# Antibody mutations against a Rhodobacterales DUF1413 domain-containing protein

Target, the DUF1413 domain-containing protein: MTSADRIPIEAALEVRPPGEFRLPELLSDWDGRPIGEKVRLGNAFLREVRKGAFAGIRDAGRKAASGHLYCKES

Starting antibody Fv, numbered sequentially along each chain: VH: EVQLVESGGGLVQPGGSLRLSCAASGFTISSYIMSWVRQAPGKGLEWVSVIYTEGDTYYADSVKGRFTISRHNSKNTLYLQMNSLRAEDTAVYYCARGLYARSVWGQGTTVTVSS VL: DIVMTQSPSFLSASVGDRVTITCRASQGTNNYLAWYQQKPGKAPKLLIYATHYLHSGVPSRFSGSGSGTEFTLTISSLQPEDFATYYCQQVDSSGRYTFGQGTKLEIK

All structures and binding changes described here come from computation, not from measurement.

## Round 1: light-chain Val91→Leu

Light-chain Val91, in CDR-L3, rests against Ala11 on a target helix. Relative to the starting design, Val91→Leu makes the antibody a better predicted binder, and the variant becomes the running best.

Leucine keeps the Ala11 contact and also reaches target Glu14 and Val15. Its extra carbon probably covers nonpolar surface that valine is too short to reach.

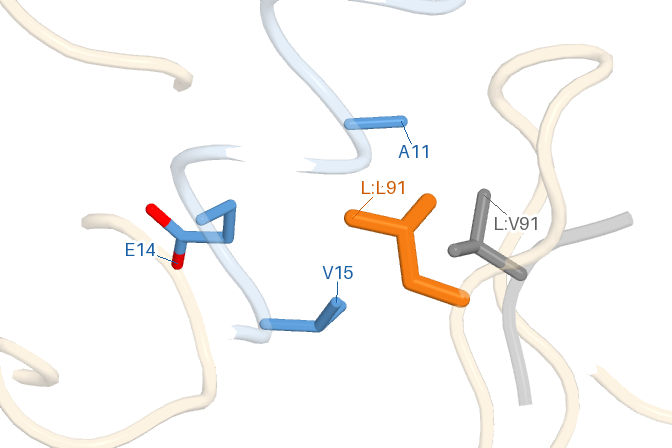
Light-chain Val91→Leu, with the old side chain gray, the new one orange, and target Ala11, Glu14 and Val15 blue. Throughout, dashed lines are the polar contacts of just the one model drawn; the text counts only contacts that most of the models share.

## Round 2: light-chain Tyr32→Phe

Light-chain Tyr32, in CDR-L1, lies against target Val15. With the running best as the baseline, Tyr32→Phe leaves predicted affinity about level, so tyrosine stays.

Phenylalanine contacts target Val15 and Arg16. The ring appears to do the work here, with little help from the hydroxyl.

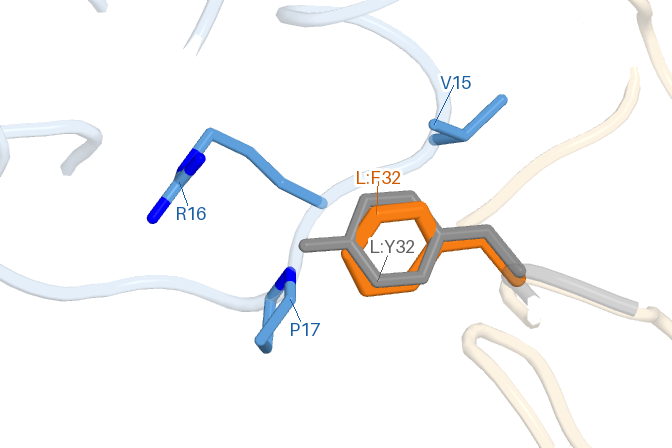
Light-chain Tyr32→Phe beside target Val15, Arg16 and Pro17.

## Round 3: heavy-chain Ser31→Asn/Glu54→Arg/Tyr100→His

Ser31 (CDR-H1) grazes target Ala55, Glu54 (CDR-H2) forms a salt bridge with target Arg6, and Tyr100 (CDR-H3) leans on target Glu14 and Val15. Together the mutations are a predicted gain for binding, and all three are carried forward.

Asn31 and His100 touch what their predecessors touched. Arg54 lies along target Arg6 without the salt bridge, and heavy-chain Leu99 loses its backbone hydrogen bond to target Glu14. These contacts do not explain the gain, and no single mutation can be credited.

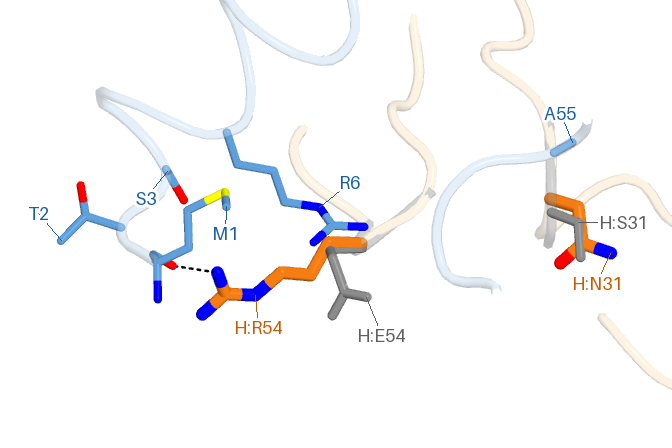
Heavy-chain Glu54→Arg and Ser31→Asn with target Met1, Ser3, Arg6 and Ala55.

## Round 4: heavy-chain Ile33→Gln/Arg102→Lys

Ile33 (CDR-H1) sits against target Glu10 and Glu14. Arg102 (CDR-H3) hydrogen-bonds to the backbone of target Ala55, near target Lys72. After these mutations, the antibody is predicted to bind far more loosely, and neither is kept.

The variant cannot be placed reliably on the target, so its contacts are unknown and the blame cannot be divided.

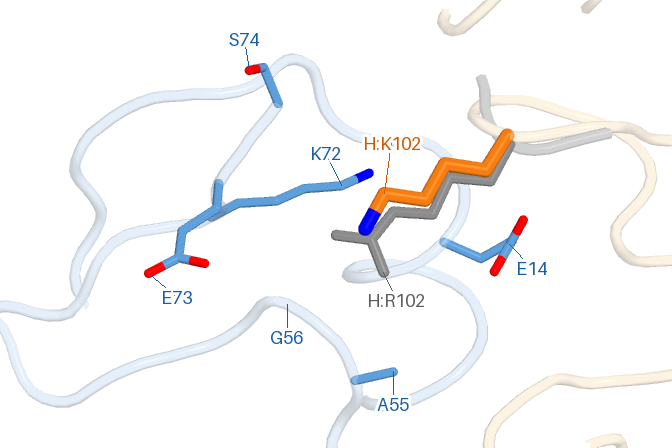
Heavy-chain Arg102→Lys, with the variant laid onto the earlier design's pose, near target Glu14, Ala55 and Lys72.

## Round 5: heavy-chain Tyr58→Ile/light-chain Ala50→Lys

Heavy-chain Tyr58 (CDR-H2) contacts target Ile7, while light-chain Ala50 (CDR-L2) only skims target Val15 and Pro17. The variant is predicted to be affinity-enhancing and becomes the running best.

Ile58 makes only slight contact with Ile7, and Lys50 lies against Val15. Elsewhere, heavy-chain Arg54 gains a hydrogen bond to target Ser3, and heavy-chain Arg102 a backbone hydrogen bond to target Glu14. The benefit may therefore be indirect, arising from how the whole interface settles.

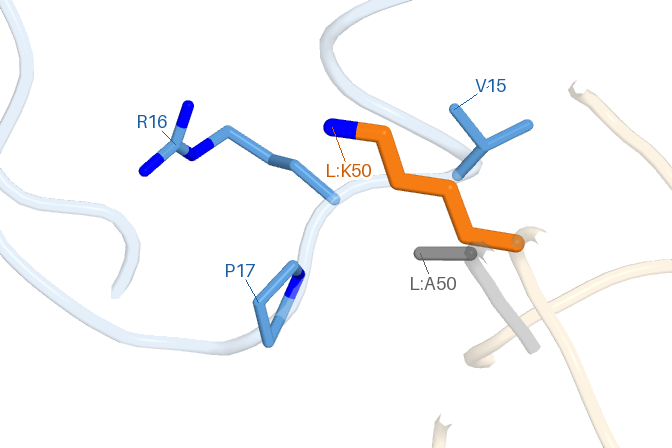
Light-chain Ala50→Lys beside target Val15, Arg16 and Pro17.

## Round 6: heavy-chain Ile33→Gln/light-chain Gly95→Leu

Heavy-chain Ile33 covers target Glu10 and Glu14, and light-chain Gly95 (CDR-L3) brushes target Ile7. The prediction is that this pair makes the antibody bind worse, and it is set aside.

Gln33 hydrogen-bonds to the Glu10 backbone and still touches Glu14, while Leu95 meets target Ile7 and Pro8. However, light-chain Tyr32 and Leu91 both lose target Ala11, and heavy-chain Arg54 loses target Ser3. The new contacts seem to come at the expense of established ones.

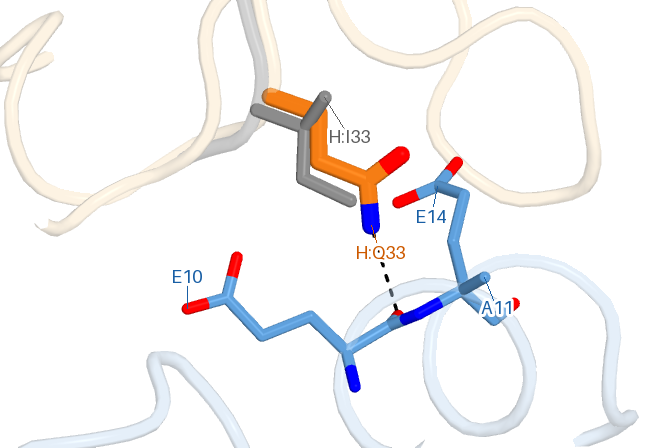
Heavy-chain Ile33→Gln with target Glu10, Ala11 and Glu14.

## Round 7: heavy-chain Ile33→Gln/Arg102→Lys/light-chain Lys50→Ala

Heavy-chain Ile33 contacts target Glu10 and Glu14, and light-chain Lys50 contacts target Val15. Heavy-chain Arg102 now forms a salt bridge and a backbone hydrogen bond with Glu14, while also reaching target Ala55 and Lys72. Relative to the running best, the variant is a much poorer predicted binder and is dropped.

The antibody shifts on the target. Gln33 bonds to the Glu10 backbone and Ala50 meets target Pro17, but Lys102 merely grazes target Glu14 and Ser74. Losing the arginine's network plausibly contributes.

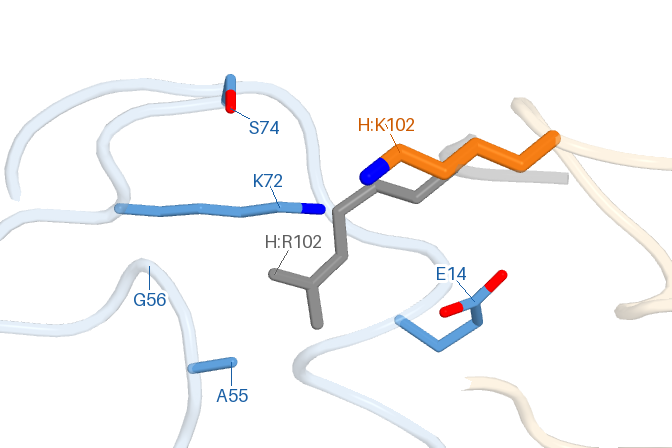
Heavy-chain Arg102→Lys among target Glu14, Ala55, Lys72 and Ser74.

## Round 8: heavy-chain Ala101→Asp/light-chain Gly95→Leu

Heavy-chain Ala101 (CDR-H3) lies at the fringe of target Glu14, Val15, Arg16 and Lys72, and light-chain Gly95 brushes target Ile7. Against the running best, the pair sharply lowers predicted affinity and is not retained.

Asp101 skims target Pro18 and Lys72, and Leu95 again meets target Ile7 and Pro8. As in round 6, light-chain Tyr32 loses target Ala11 and heavy-chain Arg54 loses target Ser3, hinting that bulk at position 95 changes how the helix sits.

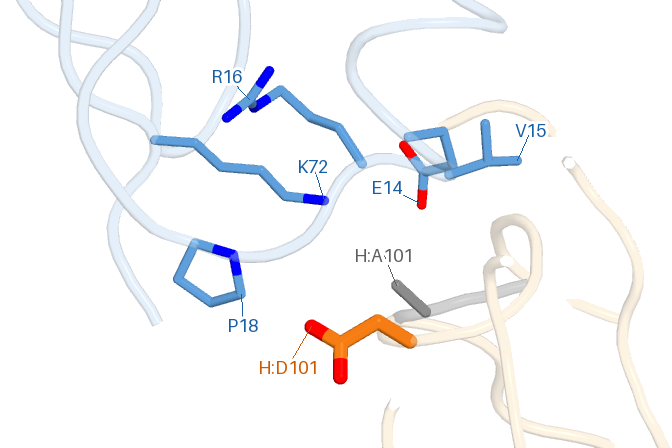
Heavy-chain Ala101→Asp near target Glu14, Arg16, Pro18 and Lys72.

## Round 9: heavy-chain Arg102→Lys

Arg102, which links target Glu14, Ala55 and Lys72, is now mutated alone. The change is a predicted loss for binding, so arginine stays.

Lys102 hydrogen-bonds to the backbone of target Ser74 instead, and heavy-chain Tyr32 loses target Ala55. Positive charge alone is apparently insufficient. Arginine's broad guanidinium group can engage a carboxylate and a backbone carbonyl at once, which is harder for lysine's single amine.

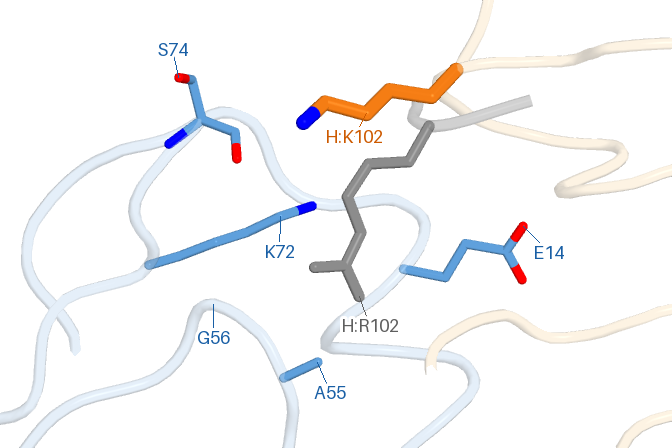
Heavy-chain Arg102→Lys with target Glu14, Ala55, Lys72 and Ser74.

## Round 10: heavy-chain Ile33→Gln/Arg102→Lys

The pair from round 4 returns on the present running best, where Ile33 touches target Glu10 and Glu14, and Arg102 spans target Glu14, Ala55 and Lys72. After both mutations, the modelled antibody likely binds far more loosely, and the running best stands.

Gln33 bonds to the Glu10 backbone and Lys102 to that of target Ser74. The drop exceeds that from Lys102 alone, suggesting that glutamine adds a cost despite its hydrogen bond.

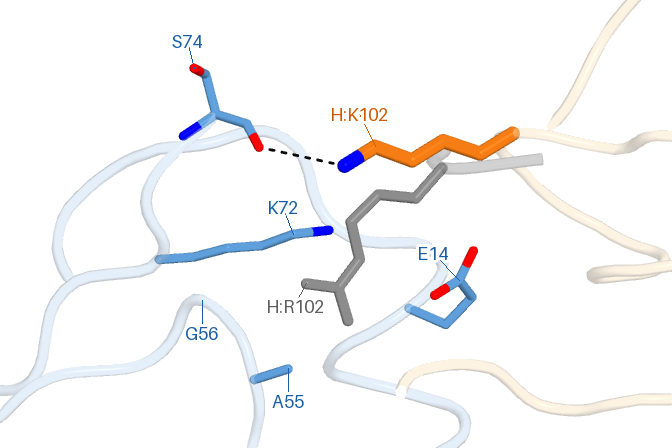
Heavy-chain Arg102→Lys beside target Glu14, Ala55, Lys72 and Ser74.

## Round 11: heavy-chain Ala101→Asp/light-chain Lys50→Ala

Heavy-chain Ala101 lies loosely by target Glu14, Val15, Arg16 and Lys72, while light-chain Lys50 rests on Val15. The variant is computed to be roughly affinity-preserving and does not replace the running best.

Asp101 forms a salt bridge with Lys72 but sits close to the like-charged Glu14, so attraction and repulsion may cancel. Ala50 contacts target Pro17, and Lys50 seems dispensable in this setting.

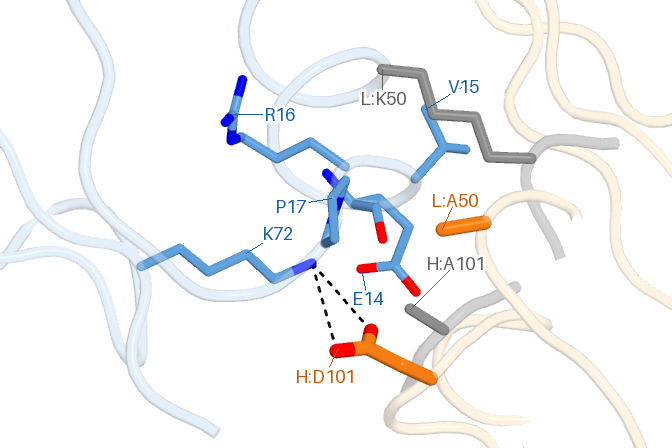
Heavy-chain Ala101→Asp and light-chain Lys50→Ala with target Glu14, Val15, Pro17 and Lys72.

## Round 12: heavy-chain Ile33→Gln/Gly98→Arg

Ile33 contacts target Glu10 and Glu14, and Gly98 (CDR-H3) just reaches Glu14. The prediction has this variant binding much worse, and it is discarded.

Gln33 bonds to the Glu10 backbone. Arg98 presses against Glu14, while heavy-chain Arg102 loses its bonds to both Glu14 and target Ala55. The added side chain may disrupt the loop arrangement that positions Arg102.

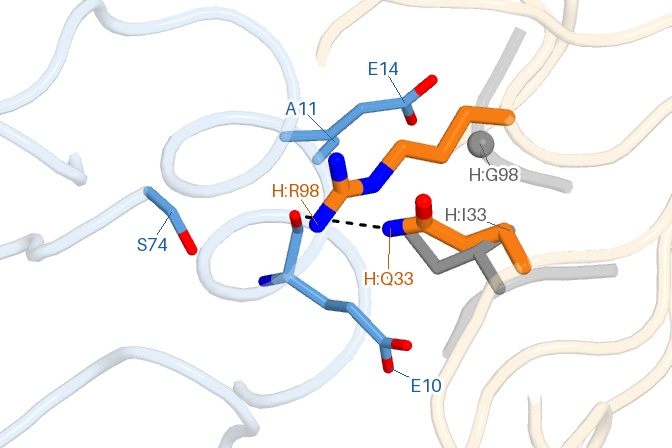
Heavy-chain Ile33→Gln and Gly98→Arg with target Glu10, Ala11, Glu14 and Ser74.

## Round 13: heavy-chain Gly98→Ile

Gly98, in marginal contact with target Glu14, is the sole site changed. Relative to the running best, Gly98→Ile gives a far poorer predicted binder, so glycine remains.

Ile98 finds no consistent partner on the target. Heavy-chain Tyr32, Thr53 and Arg54 lose contacts with target Ala55, Arg6 and Met1, respectively. Such scattered effects suggest that the loop needs glycine's small size or backbone freedom.

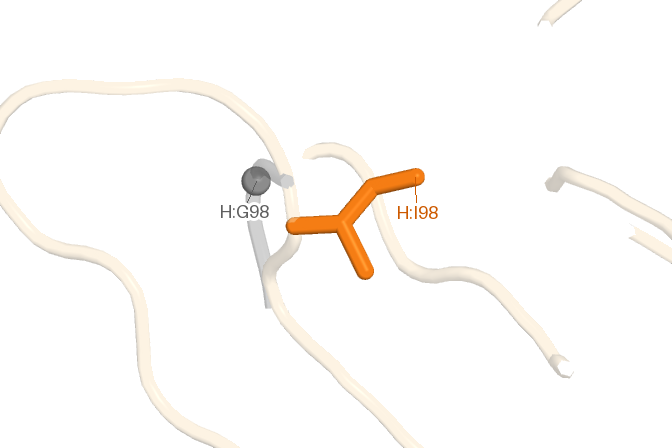
Heavy-chain Gly98→Ile, with the old binder laid onto the new pose and no target residue close enough to draw.

## Round 14: heavy-chain Ala101→Asp

Ala101, lightly touching target Glu14, Val15, Arg16 and Lys72, is mutated by itself. Predicted affinity stays near the baseline of the running best, and alanine is retained.

Asp101 only grazes target Glu14 and Pro18, with no salt bridge this time. Heavy-chain Arg102 loses its backbone hydrogen bond to Glu14 at no evident cost. This tolerance suggests that the loss in round 8 stems from light-chain Leu95 or from the combination.

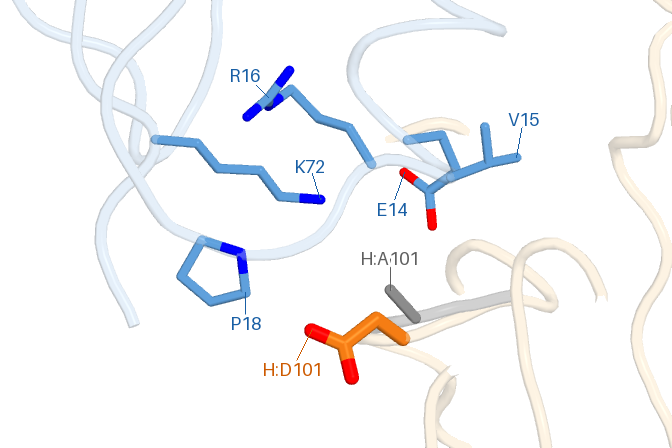
Heavy-chain Ala101→Asp beside target Glu14, Arg16, Pro18 and Lys72.

## Round 15: heavy-chain Ile33→Gln/Ala101→Asp

Ile33 rests on target Glu10 and Glu14, while Ala101 is peripheral to target Glu14, Val15, Arg16 and Lys72. The pair amounts to a predicted loss for binding and is not adopted.

Asp101 forms a salt bridge with Lys72, and Gln33 again bonds to the Glu10 backbone. Since Asp101 alone is neutral, glutamine is the likelier cause. Isoleucine may fit the glutamates' nonpolar stems better, without the cost of stripping water from an amide.

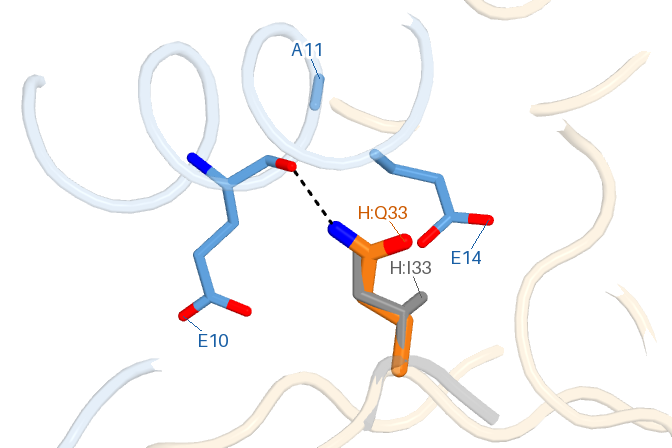
Heavy-chain Ile33→Gln against target Glu10, Ala11 and Glu14.

## Round 16: heavy-chain Gly98→Lys/Arg102→Tyr

Gly98 borders target Glu14, and Arg102 ties that residue to target Ala55 and Lys72. After these mutations, binding is expected to be much looser, and both are dropped.

No dependable placement emerges. Tyrosine cannot form the Glu14 salt bridge, and lysine may crowd the loop, but their effects cannot be separated.

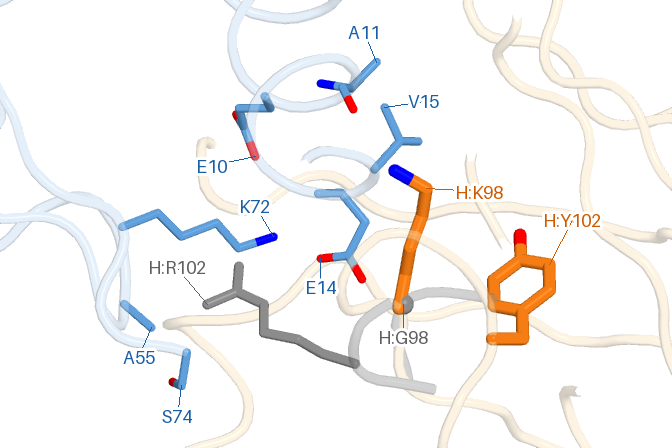
Heavy-chain Arg102→Tyr and Gly98→Lys, with the variant laid onto the earlier design's pose, near target Glu10, Glu14, Ala55 and Lys72.

## Round 17: heavy-chain Ile33→His/Gly98→Lys/light-chain Ser93→Val

Heavy-chain Ile33 contacts target Glu10 and Glu14, heavy-chain Gly98 skims Glu14, and light-chain Ser93 (CDR-L3) skims target Pro8. The variant is predicted to be strongly affinity-lowering, leaving the running best unchanged.

His33 keeps both contacts and hydrogen-bonds to Glu14, Lys98 lies against Glu14, and Val93 brushes target Ile7 and Pro8. Heavy-chain Arg54 loses its bonds to target Met1 and Ser3. Replacing Gly98 is a likely contributor, given round 13, though it is not isolated here.

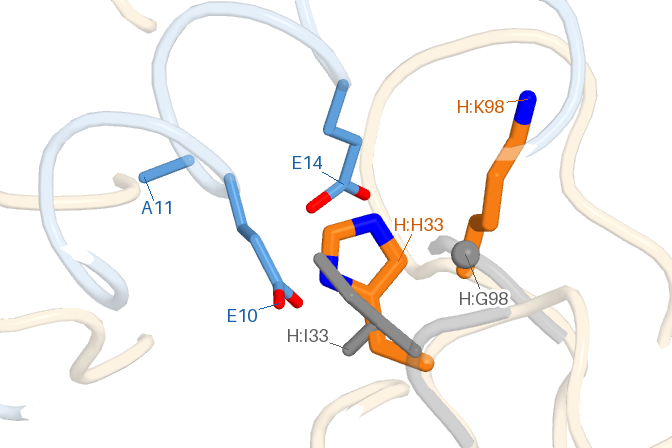
Heavy-chain Ile33→His and Gly98→Lys with target Glu10, Ala11 and Glu14.

## The resulting design and the target's preferences

The best design overall is the round 5 variant, carrying heavy-chain Ser31→Asn/Glu54→Arg/Tyr58→Ile/Tyr100→His and light-chain Ala50→Lys/Val91→Leu. It is predicted to bind far better than the starting antibody, with a confidently modelled interface.

Its sequence: VH: EVQLVESGGGLVQPGGSLRLSCAASGFTISNYIMSWVRQAPGKGLEWVSVIYTRGDTIYADSVKGRFTISRHNSKNTLYLQMNSLRAEDTAVYYCARGLHARSVWGQGTTVTVSS VL: DIVMTQSPSFLSASVGDRVTITCRASQGTNNYLAWYQQKPGKAPKLLIYKTHYLHSGVPSRFSGSGSGTEFTLTISSLQPEDFATYYCQQLDSSGRYTFGQGTKLEIK

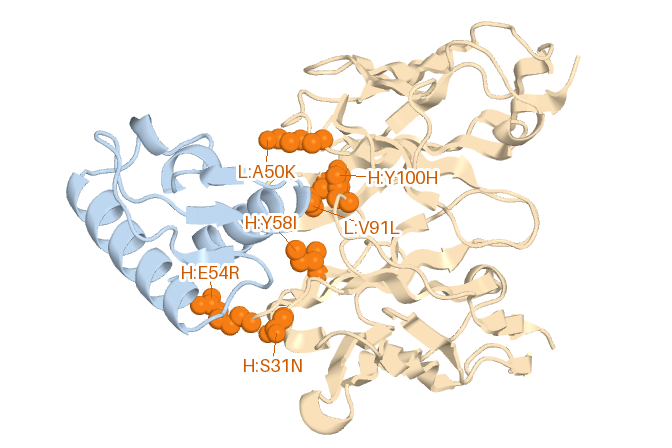
The whole final complex, with the target pale blue, the binder pale orange, and side chains that differ from the start as orange spheres.

The predictions favor a binder that covers the target's helical face from Ser3 to Val15. Target Ala11, Ala12 and Val15 suit nonpolar cover, supplied by leucine at light-chain 91 and an aromatic ring at light-chain 32. Light-chain Tyr49 and Tyr53 extend that cover to target Pro17. Toward the target's N-terminus, heavy-chain Thr53, Arg54 and Asp56 supply hydrogen bonds, while heavy-chain Tyr52 lies against target Ile7 and Glu10.

Around target Glu14, the predictions favor three heavy-chain residues: isoleucine at 33 for packing, glycine at 98 for room, and arginine at 102 to join Glu14 to the target's Ala55 backbone. Heavy-chain 101 accepts alanine or aspartate.

They disfavor bulky side chains at heavy-chain 98 and lysine at heavy-chain 102. On evidence from combined mutations only, they also disfavor polar replacements at heavy-chain 33 and leucine at light-chain 95. A new hydrogen bond or salt bridge is not enough by itself to improve predicted binding to this target.